# Mutating a minibinder against an AsnC family transcriptional regulator

The target is an AsnC family transcriptional regulator from Micrococcaceae.

Target sequence: MADVTRDTRRSPQDLRPGPELDELDRRLLALLRENARMTNQALSEALGVAPSTCLARMKNLQRTGVIRRFTVEVEPRAIGRSIEALISVRLRPGARHLMSAFGEGLRSVPEVSQFFFLAGADDFLIHVTARDTDHIRQFVLEHLSSNQAVAATQTSLVFEHVQGSVEP

Starting binder sequence: SEEEKEEAREDLKDIIILMYESLRKGFPRSARNYAIGIRRKAKEYGISEEEVLKLAKEVLKEMEEEEREQ

Backbone model:
Amino acid sequence: MADVTRDTRRSPQDLRPGPELDELDRRLLALLRENARMTNQALSEALGVAPSTCLARMKNLQRTGVIRRFTVEVEPRAIGRSIEALISVRLRPGARHLMSAFGEGLRSVPEVSQFFFLAGADDFLIHVTARDTDHIRQFVLEHLSSNQAVAATQTSLVFEHVQGSVEP
Amino acid sequence: SEEEKEEAREDLKDIIILMYESLRKGFPRSARNYAIGIRRKAKEYGISEEEVLKLAKEVLKEMEEEEREQ
Repeated sequence: MADVTRDTRRSPQDLRPGPELDELDRRLLALLRENARMTNQALSEALGVAPSTCLARMKNLQRTGVIRRFTVEVEPRAIGRSIEALISVRLRPGARHLMSAFGEGLRSVPEVSQFFFLAGADDFLIHVTARDTDHIRQFVLEHLSSNQAVAATQTSLVFEHVQGSVEP
Repeated sequence: SEEEKEEAREDLKDIIILMYESLRKGFPRSARNYAIGIRRKAKEYGISEEEVLKLAKEVLKEMEEEEREQ
């Protein structure tokens, strides 16, 4: 099943506490973190519950947003994107009201794998993957520096990216 | 929700401004991405294509008036 999500559930204005997780939910999440392709039958057997119970738990975790989405991590170099960069952006003080609009322009840019709205000195941190450093420079020009709302950008080429582990 | 819809219209105007600025500076791919964002936001809040076109015309007129005052 292809989960074609432009995940918008992460609204900055959502301050609602997360739902409470019971032990069964935690075990289900742990199994999925190790292998998200486990069948419902295999999950239910590992959990010691009926398949219908497992399915109901899974659907509830998705409905409440505990499980944000099912997706795949793709190696960027395998698709011709051997360069990774973090780009910080600061908007002009008089243009900060355009922050949301600027973000809408970034949502559909193929080079952008993710970006963050920041508090503090900078307004955005943008994670990009690209063919080479020239491609990064073209991205910055076309999407960032060309915009009159942008006061400054700073590009950091990523030497190494290490994923941390998250335990529920 | 009618207050949310009006706020969305103001947000759309801001996106439209950035789209026109990209076009004026010769960056049509950037402008296309803003256009995608406009359609996405409008659909999310039930704002019709006709209303989006009206907003775009208002933005263009406002931008042209600002240029004449300079």

All structures and binding changes described here come from computational predictions of each variant's interface, not from measurements.

## Round 1: Asp11 to His and Lys41 to Arg

Mutating the binder's Asp11 to His and Lys41 to Arg improves predicted binding over the starting design. In helix 1, Asp11 has no stable partner, whereas His11 hydrogen-bonds to target Ser100 and rests against it and Ala101. In helix 2, Arg41 keeps lysine's contact with target Glu104 and adds a salt bridge to it, despite lying near the target's positive Arg107. Either gain could be responsible, and both mutations enter the baseline, the best design so far.

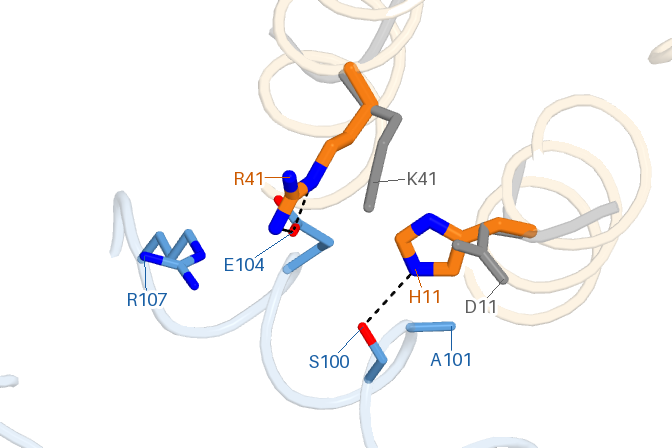
Asp11 to His and Lys41 to Arg, with old side chains gray, new ones orange, and target Ser100, Ala101, Glu104 and Arg107 blue. Dashes in these pictures mark polar contacts in a single prediction; the description keeps to bonds found in a majority of the models.

## Round 2: Leu18 to Trp

Modeling suggests that Leu18 to Trp greatly loosens binding. Leu18, in helix 1, sits against target Ala101 and Phe102. Tryptophan may be too bulky there, but the variant cannot be placed reliably enough to read its contacts. The baseline keeps leucine.

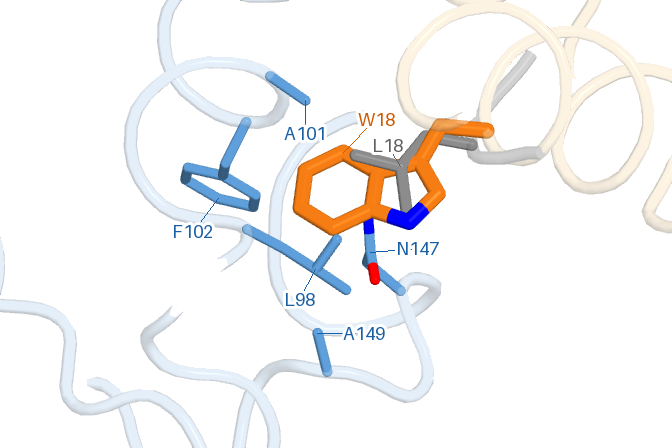
Leu18 to Trp beside target Leu98, Ala101, Phe102, Asn147 and Ala149.

## Round 3: His11 to Gln and Arg29 to His

The variant with His11 to Gln and Arg29 to His shows reduced predicted binding. Gln11 loses histidine's hold on target Ser100 and Ala101. In helix 2, His29 still touches target Glu142 and makes a backbone hydrogen bond to it, but arginine's salt bridges to target Glu111 and Glu142 disappear. Either loss could matter, and neither mutation is kept.

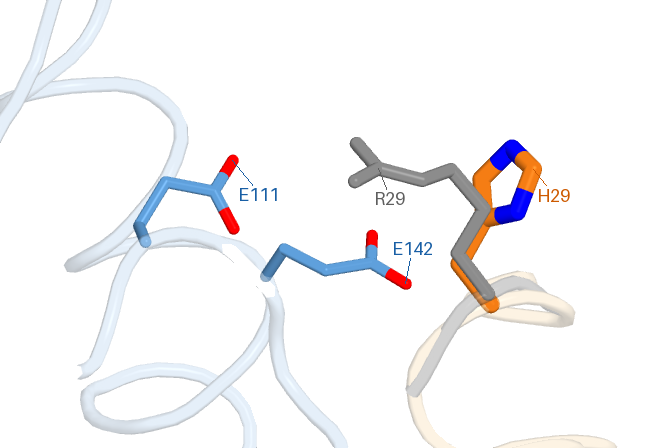
Arg29 to His beside target Glu111 and Glu142.

## Round 4: Asn33 to Ser

For Asn33 to Ser, the computed effect on binding is positive. Asn33, in helix 2, lies against target Ser108 and Val109, which the shorter serine only grazes. Nearby, binder Ser30 gains a hydrogen bond to the backbone of target Glu142 and a contact with His143. A smaller side chain may thus help by letting its neighbors settle. Ser33 joins the baseline.

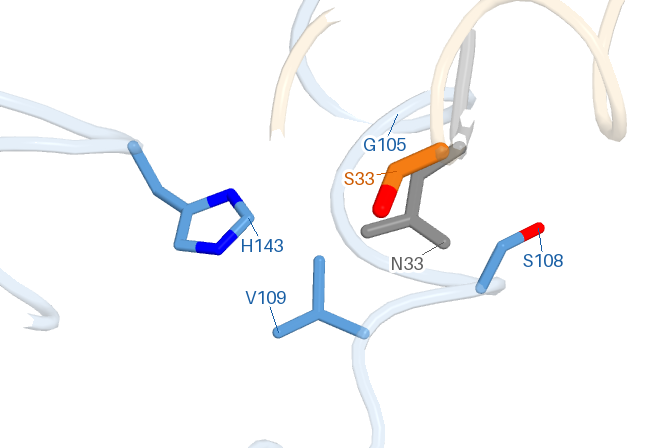
Asn33 to Ser with target Gly105, Ser108, Val109 and His143.

## Round 5: Ile15 to Val

Predicted binding by the Ile15 to Val variant resembles that of the baseline. Both side chains reach from helix 1 to target Ala101 and Glu104, so isoleucine's extra carbon seems dispensable. New hydrogen bonds from binder His11 and Ser33 bring no clear benefit, and Ile15 stays.

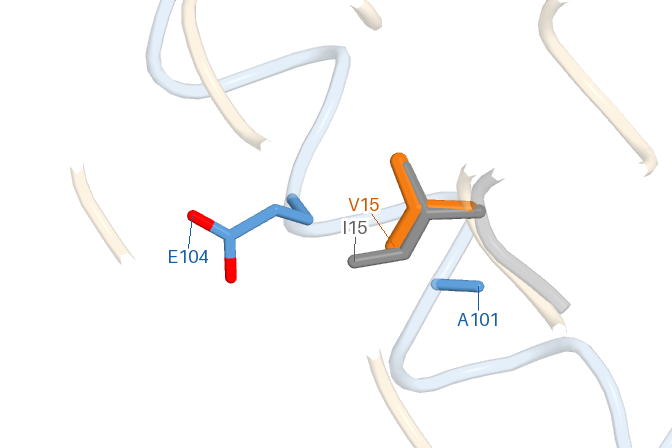
Ile15 to Val with target Ala101 and Glu104.

## Round 6: Leu18 to Phe and Tyr20 to Phe

With Leu18 to Phe and Tyr20 to Phe, predicted binding improves over the baseline. Phe18 retains leucine's contacts with target Ala101 and Phe102 and extends to Leu98, Asn147 and Ala149, suggesting that the ring fills this largely nonpolar patch better. Binder Lys25 also gains packing against target Ser146.

Position 20, also in helix 1, makes no lasting target contact as either residue. Phe18 is therefore the likelier contributor, although this pair cannot establish that. Both mutations are carried forward.

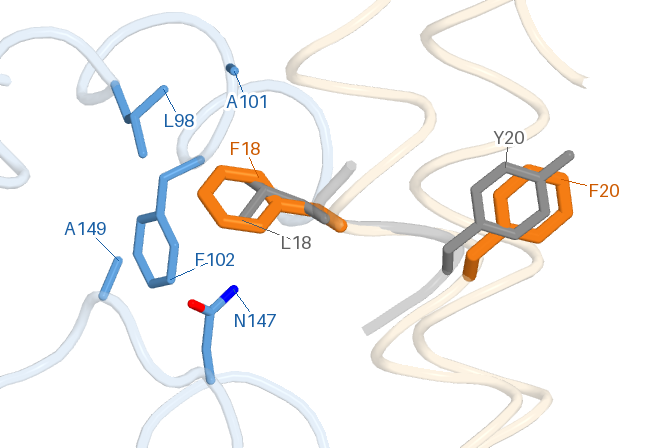
Leu18 to Phe and Tyr20 to Phe, with target Leu98, Ala101, Phe102, Asn147 and Ala149.

## Round 7: Phe18 to Trp and Arg40 to Lys

The modeled complex suggests that Phe18 to Trp with Arg40 to Lys loosens binding sharply. Trp18 touches the same target residues as phenylalanine, but binder Tyr34 loses its hydrogen bond to target Asn147. In helix 2, Lys40 gives up arginine's salt bridge to target Glu104. Crowding by tryptophan would agree with round 2, though the two effects are not separated here. The baseline stands.

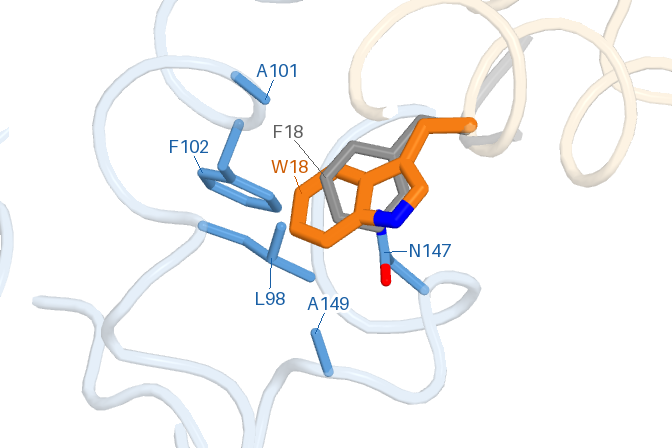
Phe18 to Trp among target Leu98, Ala101, Phe102, Asn147 and Ala149.

## Round 8: Asp14 to Ile and Arg29 to Leu

The variant with Asp14 to Ile and Arg29 to Leu shows greatly reduced predicted binding. In helix 1, Ile14 keeps aspartate's contact with target Leu98 and adds Ala101. Leu29 lies against target Glu142 but cannot replace arginine's salt bridge, and binder Phe18, Lys25 and Tyr34 all lose some packing. The lost charge pair and the disturbed fit may both contribute. Both mutations are dropped.

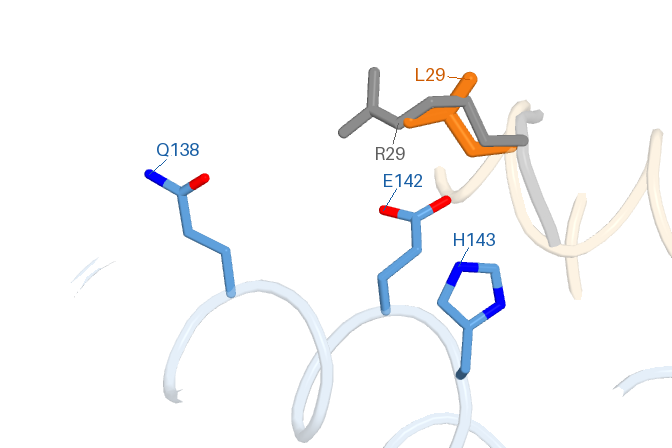
Arg29 to Leu near target Gln138, Glu142 and His143.

## Round 9: Phe18 to Leu and Tyr34 to Arg

For Phe18 to Leu with Tyr34 to Arg, the computed outcome is strongly negative. Leu18 reaches only target Ala101 and Phe102. Tyr34, in helix 2, covers target Phe102, Glu104 and Gly105 and hydrogen-bonds to Asn147, whereas arginine makes only glancing contacts. Removing both rings probably hollows out the interface core, and the baseline retains them.

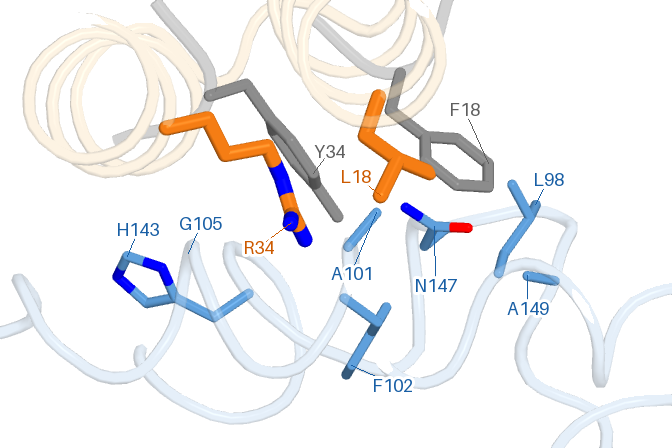
Phe18 to Leu and Tyr34 to Arg, with target residues including Ala101, Phe102, Gly105 and Asn147.

## Round 10: Tyr34 to Asn

Predicted binding by the Tyr34 to Asn variant falls far behind the baseline. No trustworthy bound arrangement emerges, so the new contacts are unknown. Asparagine is plausibly too short to supply tyrosine's packing or reach target Asn147. Tyr34 stays, and this single mutation shows that it matters in its own right.

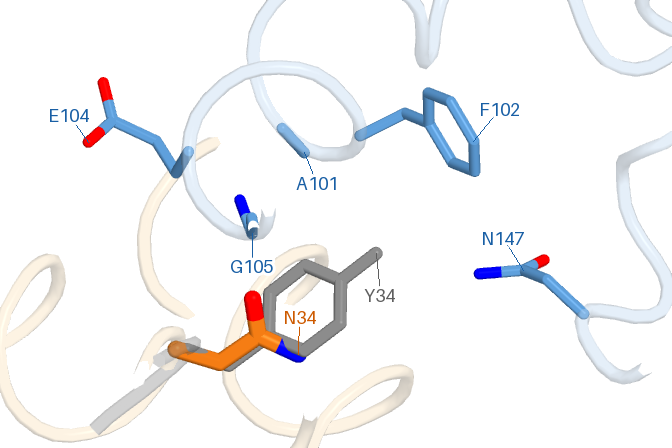
Tyr34 to Asn, overlaid on the baseline's pose, with target Ala101, Phe102, Glu104, Gly105 and Asn147.

## Round 11: Phe18 to Tyr

With Phe18 to Tyr, predicted binding deteriorates severely. Tyrosine keeps most of the ring's contacts but loses target Ala149, while binder Lys25 loses its packing against target Ser146. These small shifts hardly explain so large a drop, but the added hydroxyl may be costly to bury in a snug, nonpolar site. Phe18 remains.

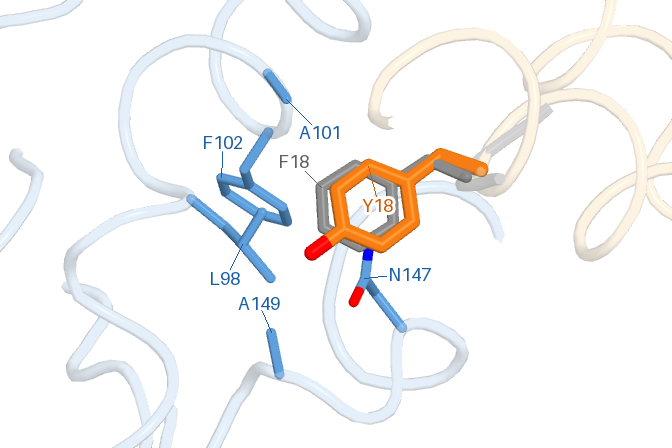
Phe18 to Tyr with target Leu98, Ala101, Phe102, Asn147 and Ala149.

## Round 12: Arg40 to Asn

The modeled complex suggests that Arg40 to Asn leaves binding about the same. Arginine pairs with target Glu104 but also approaches target Arg107, while asparagine has no consistent partner. Losing an attraction and a repulsion together may roughly cancel out. The baseline keeps Arg40, but this tolerance points toward Trp18 as the main problem in round 7.

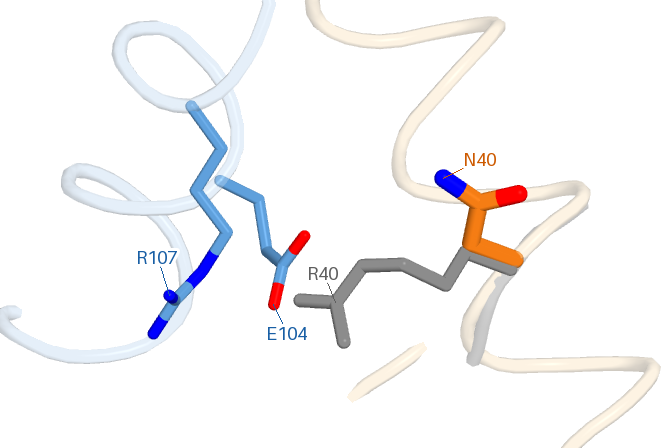
Arg40 to Asn near target Glu104 and Arg107.

## Round 13: Asp14 to Val and Glu21 to Leu

The variant with Asp14 to Val and Glu21 to Leu shows weaker predicted binding. Val14 adds a contact with target Ala101, while Leu21, further along helix 1, loses glutamate's faint touch on target Gln148. Binder Lys25 loses its hydrogen bond to the backbone of target Ser146. As in round 8, binder Phe18 parts from target Ala149, so a branched residue at 14 may shift the helix. Neither mutation is adopted.

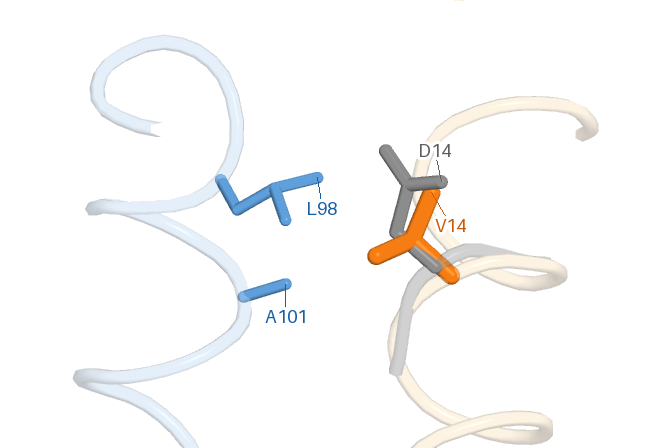
Asp14 to Val beside target Leu98 and Ala101.

## Round 14: Asp14 to Phe and Arg41 to Tyr

The computed effect of Asp14 to Phe with Arg41 to Tyr is negative for binding. Phe14 reaches target His97 as well as Leu98, but Tyr41 forfeits the salt bridge to target Glu104, and binder His11 lets go of target Ser100 and Ala101. The added packing apparently fails to offset these losses, and the baseline is unchanged.

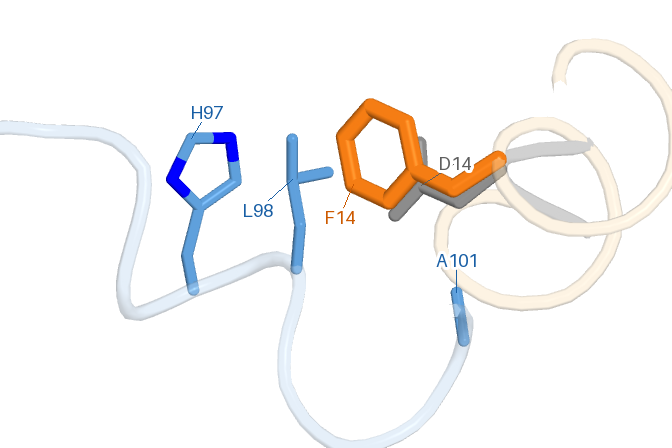
Asp14 to Phe beside target His97, Leu98 and Ala101.

## Round 15: Tyr34 to Phe and Arg40 to Leu

With Tyr34 to Phe and Arg40 to Leu, predicted binding trails the baseline. Phe34 still covers target Phe102 and Gly105, but loses Glu104 and lacks the hydroxyl that bonds to Asn147. Leu40 trades a salt bridge for a light brush with target Ser108. Since that bridge is dispensable in round 12, the missing hydroxyl is the likelier cause. Neither mutation is kept.

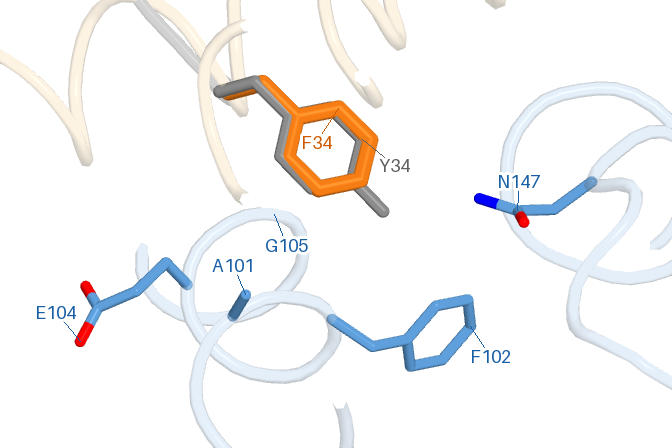
Tyr34 to Phe with target Ala101, Phe102, Glu104, Gly105 and Asn147.

## Round 16: Asp14 to Phe and Phe27 to His

Combining Asp14 to Phe and Phe27 to His worsens predicted binding. Phe14 again adds target His97. In the binder's loop, Phe27 nestles against target Leu141, Glu142 and Ser146, and the smaller, more polar histidine loses Ser146. That loss may matter, but Phe14 also appears in round 14's weaker variant and could share the blame. The baseline stands.

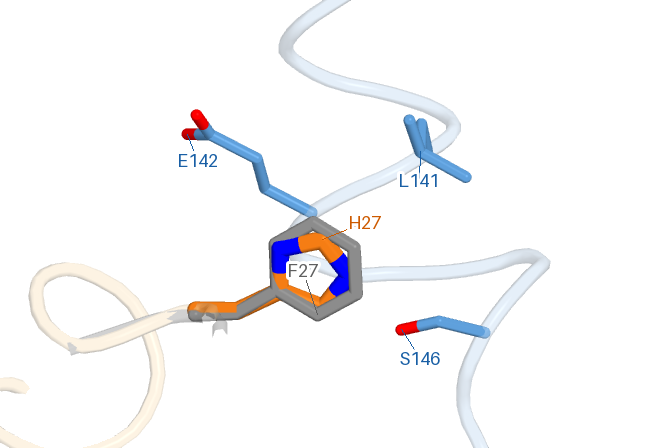
Phe27 to His with target Leu141, Glu142 and Ser146.

## Round 17: Ile36 to Val

Modeling suggests that Ile36 to Val makes little difference to binding. Both side chains touch target Ser108 from helix 2, so the shorter one appears sufficient. Ile36 is retained.

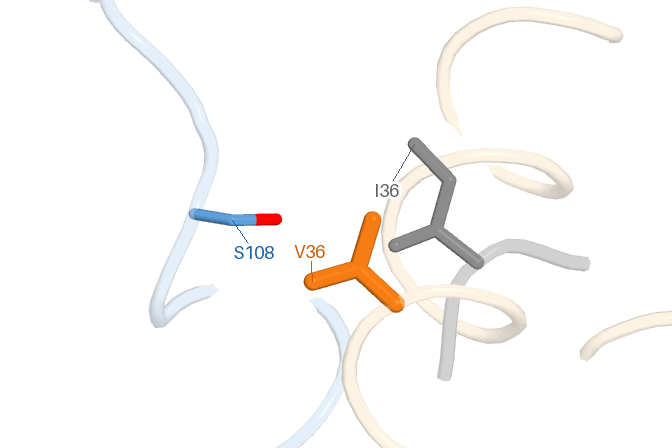
Ile36 to Val beside target Ser108.

## The final design

The best design is the baseline from round 6, which is predicted to bind far better than the start and has a confidently modeled interface. It carries Asp11 to His, Leu18 to Phe, Tyr20 to Phe, Asn33 to Ser and Lys41 to Arg.

Final binder sequence: SEEEKEEAREHLKDIIIFMFESLRKGFPRSARSYAIGIRRRAKEYGISEEEVLKLAKEVLKEMEEEEREQ

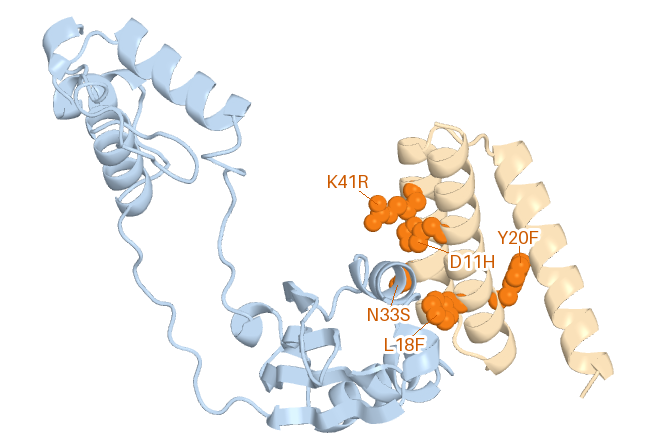
The final complex, with the target pale blue, the binder pale orange and side chains that differ from the start as orange spheres.

## What this target wants from a binder

The predictions favor an aromatic core at binder positions 18 and 34, around target Phe102. Position 18 suits phenylalanine: leucine reaches less of the patch, and tryptophan and tyrosine fare far worse. Position 34 suits tyrosine, apparently for both its ring and its hydrogen bond to target Asn147.

Around that core, the favored design has His11 against target Ser100, Lys25 and Phe27 against target Ser146, and Arg29 and Arg41 paired with target Glu142 and Glu104, respectively. Support for these comes from contacts and paired mutations, so their individual worth is less certain. A small serine is favored over asparagine at binder position 33, while 15 and 36 tolerate valine and 40 tolerates asparagine.

The predictions argue against replacing either core ring and, more tentatively, against removing the positive charges at binder positions 29 and 41 or making 14 hydrophobic. Every variant with a hydrophobic residue at 14 gains local contact yet is predicted to bind worse, always alongside a second mutation, so judge added packing by what happens across the whole interface.